A tryptophan on one strand, with an arginine in the neighboring loop, marks the site on ubiquitin-like-specific protease 1A from asterids against which a 66-residue, two-helix minibinder was modelled. All structures and outcomes described here were computed, and none was tested by experiment.

Target sequence: MDSGFWQFVKKAYHEMGNPGRKNLEYEFGKELVNYVKGVIPSLGKPWSICRYLYLPYCIPRSHWFAIEVDLQERQINILDSLPSSVHDAQLSNYMKPVRMVIPWLMKLHVNENYNTSMLKYKRVRPLPEQNNGSDCGLFTVKFIEFSLAGLDLSLVQAEHMMMWRVKMAAEIFAWHFDP

Starting binder sequence: MSDEEEEKFLIAIIEILGEIYEILKELRKKTGGKSKEIDKAMDILEELLFEAFSLLMAVIERRRNQ

Predicted complex (target, then binder):
Amino acid sequence: MDSGFWQFVKKAYHEMGNPGRKNLEYEFGKELVNYVKGVIPSLGKPWSICRYLYLPYCIPRSHWFAIEVDLQERQINILDSLPSSVHDAQLSNYMKPVRMVIPWLMKLHVNENYNTSMLKYKRVRPLPEQNNGSDCGLFTVKFIEFSLAGLDLSLVQAEHMMMWRVKMAAEIFAWHFDP
Amino acid sequence: MSDEEEEKFLIAIIEILGEIYEILKELRKKTGGKSKEIDKAMDILEELLFEAFSLLMAVIERRRNQ
């Protein structure tokens, strides 16, 4: 069951040979191609009509954060509510696969003229920070939600997380009795 | 299910799975990382969370683009 989007991205990164010539011949697995074409998730958009990709990123066993991939400016914006959890040197290593593989997915499956240089990346600063070890999932959701709505990410505040949790719990409870 | 209801449902699922993930992360720390059962459970949760996030993003984009 090691078949997540990021596992396929890491696999492709390690399998691609000499970055120049042989990457033109690389055959991405169908799961990555299906993400690119909007086949999965079942209501997803094909990358051909996207400027921004919003993706959850998991550092295994550690921490979740959001990334915003600006396909036009060729930059990954890291939306991390607990930046102290991953040192910048480790973050650089974790980002290499996505920085390399996304441009090649674009070139081979979306736009044959797409530039295949590695994407740039940066941490977005300032961002609201979580004040406990357990809110990273909710912050990831809210950063993605607010970004897609064009809202100011500074509005995603730690003191609102309890209220959002209580609202969700009440909504699940109400649904349980009237699905 | 309306798109608004689907979005709220997915957010709730992600929060529940995320809380379980945090509990497993703490348990893994207490057992020194040696339990294969905990590691397998965390692998499953990492995959489920990614899929739930991916579905949520699709629902949010559908709702906001009308």

That tryptophan, target W64, met binder Y21, E46, L49 and F53, while the arginine, target R61, paired with binder D39, D43 and E46. Farther along, both binder helices lay against target V141, and the first also reached target R165 and M168. Every substitution below was in the binder, and each variant was built on the best design so far.

The first variant, E15L/L49M, raised predicted affinity. On helix 1, E15 had formed a salt bridge with target R165, whereas leucine lay against target L138 and M168. On helix 2, methionine kept the contact that L49 had made with target W64. Covering nonpolar surface may have been worth more than the charge pair, although neither substitution was tested alone. Both were carried forward.

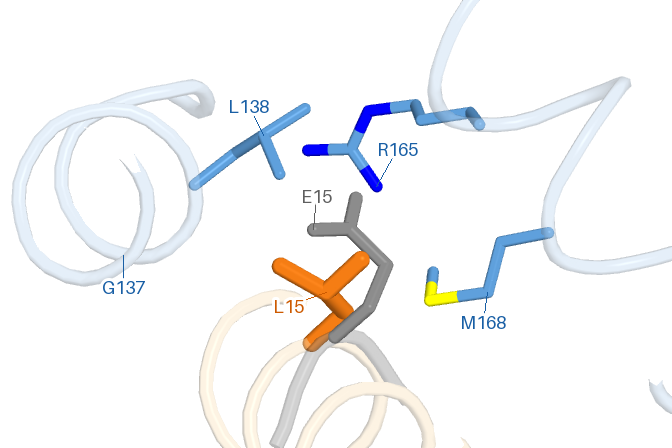
E15L is shown with the old side chain in gray, the new one in orange, and target G137, L138, R165 and M168 in blue. Dashes in these pictures mark polar contacts in a single prediction; a bond that most other predictions lack is treated as absent in the text.

With A12V, computed binding stayed about the same. Alanine at this helix 1 position only grazed target M168 and I172, and valine did likewise, so the added bulk apparently found little to hold. A12 was retained.

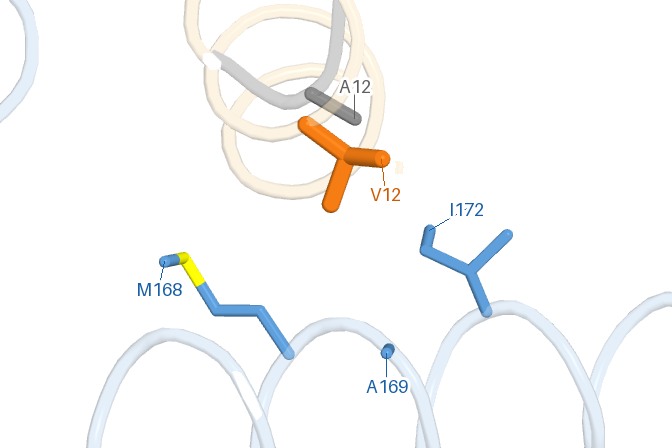
A12V is shown beside target M168, A169 and I172.

D39S left predicted affinity essentially unchanged and was not adopted. Serine on helix 2 gave up the salt bridge to target R61 but preserved the backbone hydrogen bond, suggesting that this particular charge pair contributed little.

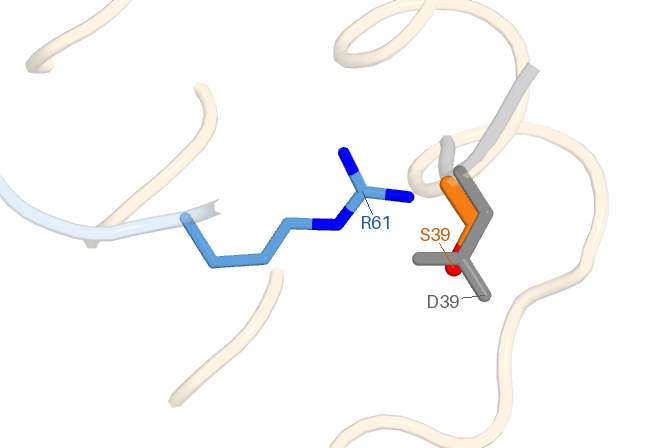
D39S is shown with target R61.

M57F strengthened the modelled interaction. Methionine, toward the end of helix 2, had touched target Y54 and I144. Phenylalanine kept both and also reached target L55, P56 and T140. Its broad, rigid ring probably filled this largely hydrophobic patch more completely than a slender chain could. F57 joined the best design so far.

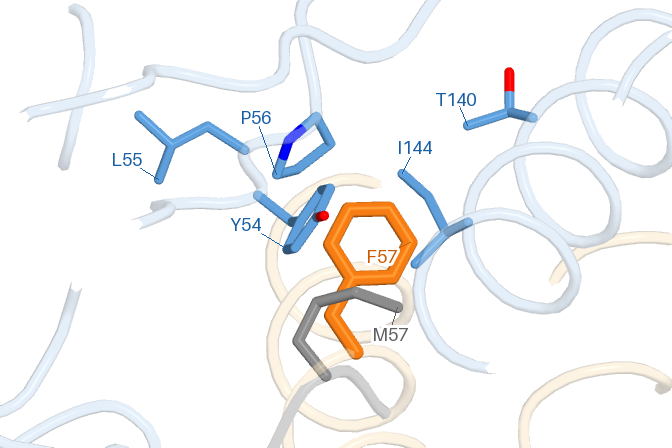
M57F is shown among target Y54, L55, P56, T140 and I144.

Computed binding went up with D43E/L56F, both on helix 2. D43 had hydrogen-bonded to the backbone of target M1 and formed a salt bridge with target R61, whereas the longer glutamate only brushed that arginine. F56 kept the leucine's contact with target V141 and extended to target E145. Elsewhere, binder I11 and I14 settled onto target L138, while binder E5 left target W175. Better nonpolar packing may explain the gain, but this variant could not apportion the credit. Both substitutions were kept.

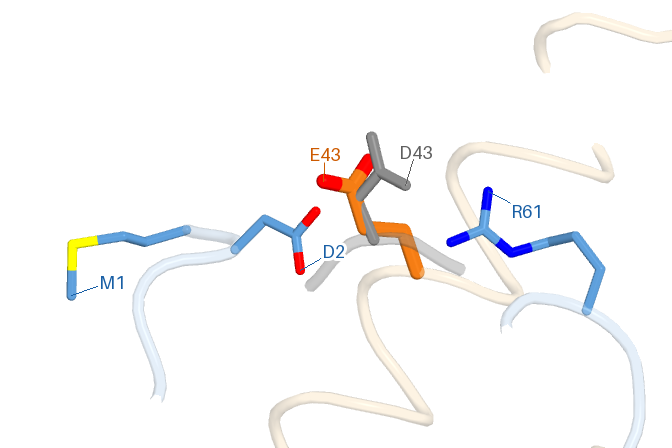
D43E is shown near target M1, D2 and R61.

E19K made no appreciable difference to predicted binding. On helix 1, glutamate had a hydrogen bond to target S134 and a salt bridge to target R165, but also sat near the negative target D135. Lysine only skimmed target S134, so lost attraction and relieved repulsion may have cancelled. E19 stayed.

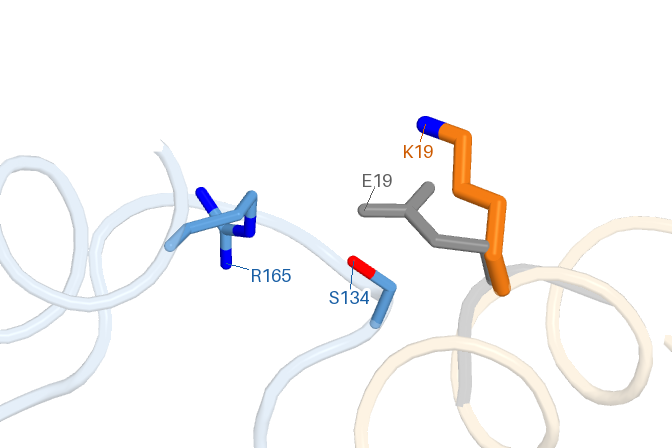
E19K is shown with target S134 and R165.

Predicted affinity fell with E5Q. Near the start of helix 1, E5 had no persistent target contact, while the neutral glutamine rested against target W175. That added contact did not explain the decline, and the variant was set aside.

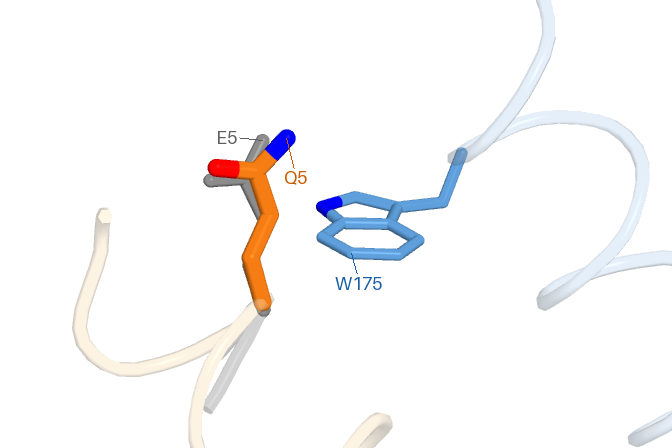
E5Q is shown beside target W175, with the old binder laid onto the new pose.

E47P/F53A was disfavored by the calculation. In the middle of helix 2, F53 had spanned target P56, W64, G137, T140 and V141, of which alanine scarcely reached even P56. Position 47 traded a glancing contact with target S3 for one with target G4, and the binder shifted. Removing the ring probably left a cavity, but proline can also disrupt a helix, so either could have been responsible. Neither was kept.

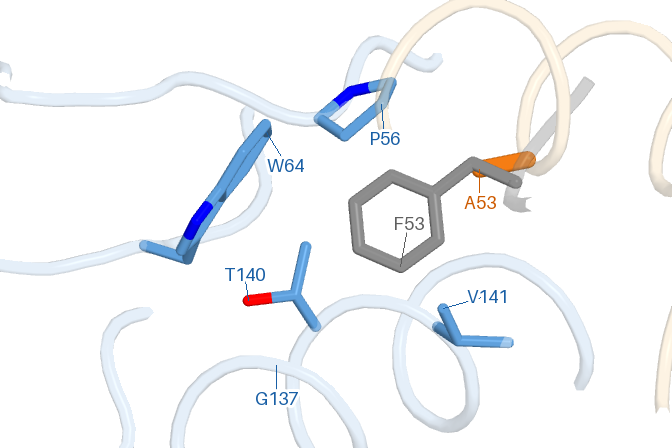
F53A is shown among target P56, W64, G137, T140 and V141.

For R28Q/A58W, predicted binding was much weaker. Glutamine on helix 1 lost the contact R28 had made with target R61. On helix 2, where A58 had no lasting partner, tryptophan pressed against target L43, G44 and K45. The pose moved, perhaps to accommodate the large ring against that loop, and binder I11 and I14 came off target L138. The pair was discarded.

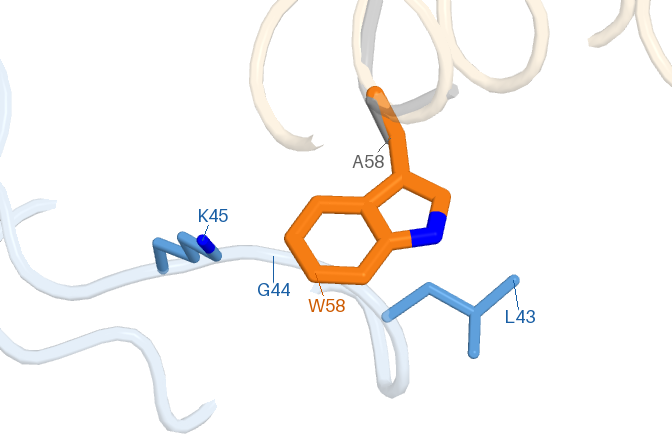
A58W is shown with target L43, G44 and K45, with the old binder superimposed on the new pose.

K8R/F57M sent computed binding sharply down and was dropped. Arginine on helix 1 preserved the lysine's salt bridge to target E171. F57 had by then been lying against target P56, V141 and I144, whereas methionine touched target Y54 and I144. Given the earlier gain from M57F alone, losing the ring was the likelier cause, though a cost from R8 could not be excluded.

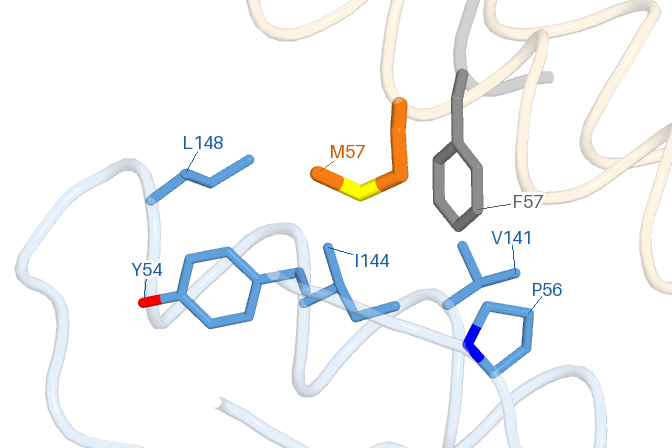
F57M is shown among target Y54, P56, V141, I144 and L148.

The modelled interaction got weaker with Y21L/F56V. From helix 1, Y21 had hydrogen-bonded to the backbone of target R61 and S62. Leucine, which has no hydroxyl, only grazed target W64. Valine hardly reached target V141 and lost the contact of F56 with target E145. Either smaller side chain could have loosened the fit, and both aromatics were retained.

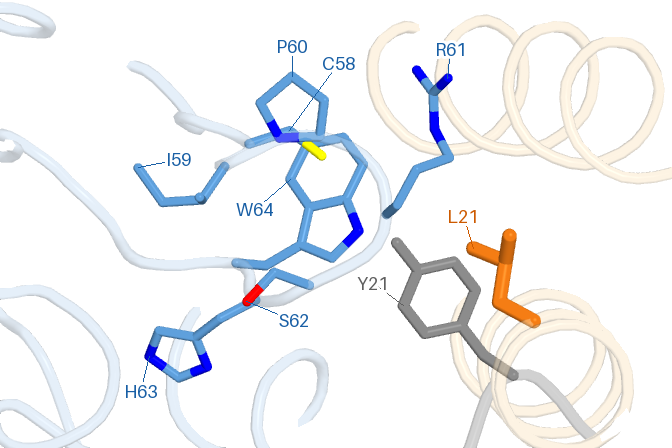
Y21L is shown beside the target segment from C58 to W64.

E43F/E47R lowered predicted affinity greatly. Position 43 exchanged its slight contact with target R61 for packing against target M1, while position 47 remained at the fringe of target S3. Removing two acids and adding a positive charge may have suited the surroundings of target R61 poorly, although the direct contacts explained little. The variant was not carried forward.

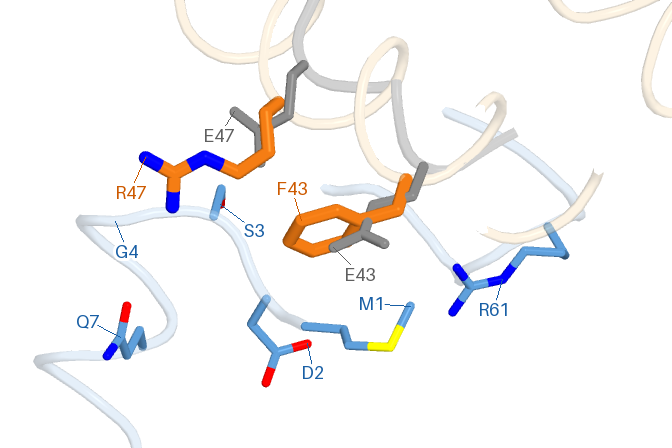
E43F and E47R are shown with target M1, D2, S3, G4, Q7 and R61.

The calculation disfavored M49L/F56L, which restored two starting residues. Leucine 49 still met target W64, as methionine had, while leucine 56 held target V141 but no longer reached target E145. This was consistent with a benefit from the ring at 56, without isolating it. M49 and F56 stayed.

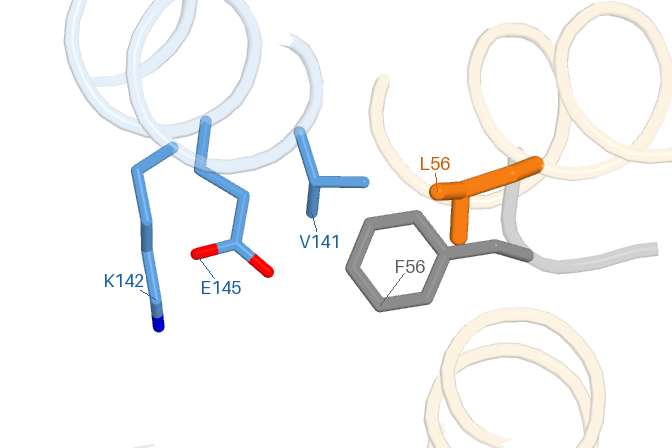
F56L is shown beside target V141, K142 and E145.

With E43D alone, predicted affinity fell steeply. Aspartate regained the salt bridge to target R61, which glutamate had only brushed, yet binder I11 and I14 lost target L138, with I11 moving to target V141 and M168. Since the charge was unchanged, side-chain length evidently mattered. The shorter acid may have drawn the binder into a less favorable seating. E43 was retained.

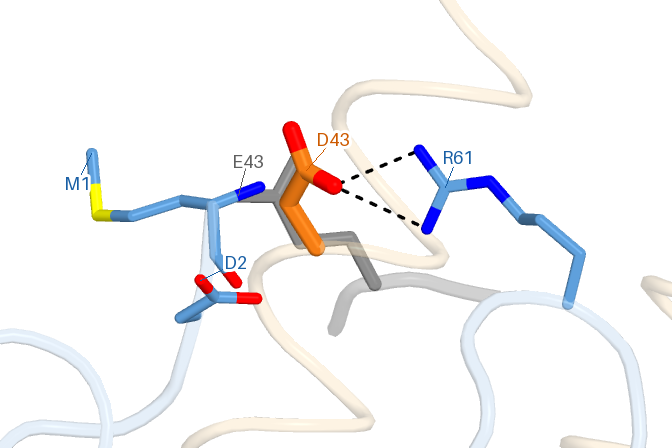
E43D is shown near target M1, D2 and R61.

G18K made the modelled interaction far weaker and was rejected. Glycine on helix 1 had barely met target S134. Lysine hydrogen-bonded to that residue's backbone and pushed against target W64 and C136, while binder I11 and I14 again left target L138. A long, charged side chain here may have prevented the helix from lying close.

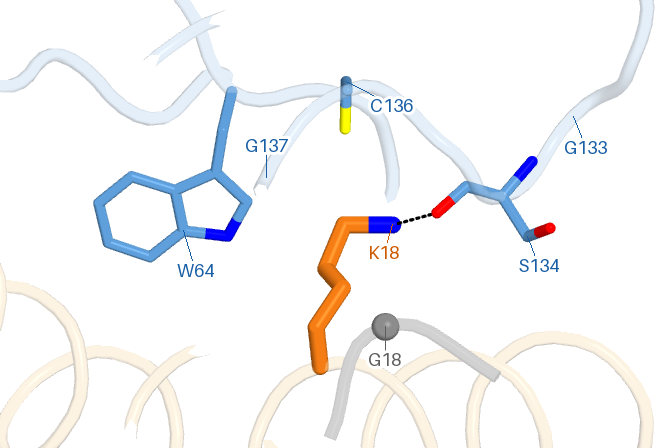
G18K is shown among target W64, G133, S134, C136 and G137.

E47W/I60N was strongly disfavored by the calculation. Tryptophan, like glutamate, only skimmed target S3. Near the end of helix 2, I60 had rested on target E145, whereas asparagine touched target L148. A large ring with little to cover and a polar group beside a leucine were both plausible costs. Neither substitution was kept.

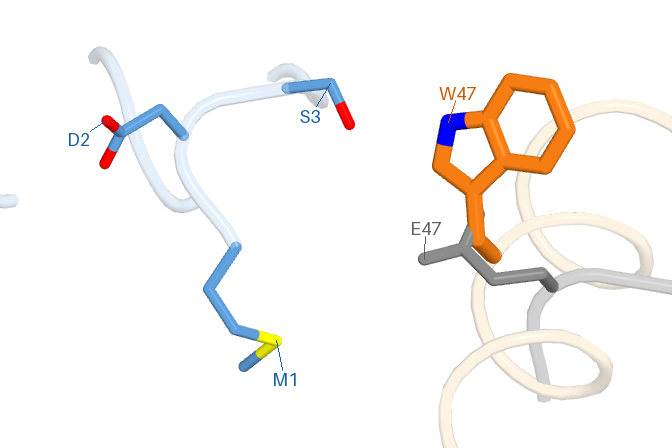
E47W is shown with target M1, D2 and S3.

The best design overall carried E15L/D43E/L49M/L56F/M57F. Its predicted binding was far stronger than that of the starting binder, and its interface was modelled with confidence.

Final binder sequence: MSDEEEEKFLIAIILILGEIYEILKELRKKTGGKSKEIDKAMEILEELMFEAFSLFFAVIERRRNQ

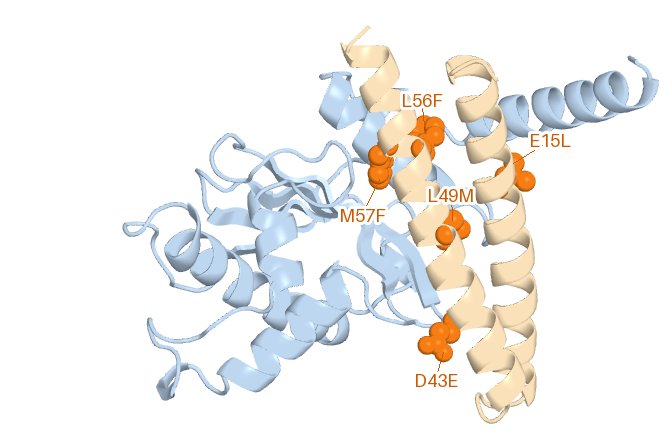
The final complex is shown with the target in pale blue, the binder in pale orange, and the side chains that differ from the start as orange spheres.

Against this target, the predictions favored an aromatic face on binder helix 2, with F53 over target P56, W64 and V141, F57 reaching target I144, and F56 alongside target E145. Only F57 was tested by itself. Binder F50, M49 and I60 extended this nonpolar surface. On helix 1, the favored arrangement placed aliphatic I11, I14 and L15 against target L138. The two isoleucines lost that contact in nearly every disfavored variant, even when the substitutions were distant, although this may have been a symptom of poorer seating. At the target's R61 loop, the best design used hydrogen bonds from binder Y21 and a salt bridge from binder E46, and the calculation strongly preferred glutamate to aspartate at binder position 43.

The predictions argued against lysine at binder G18 and glutamine at E5. Less certainly, because the substitutions came in pairs, they also argued against shrinking the interface aromatics, adding bulk at A58, making I60 polar, or replacing E47 with proline, arginine or tryptophan. Salt bridges from binder positions 19 and 39 appeared dispensable, and a new polar contact was not favored when it came at the expense of the nonpolar fit along the two helices.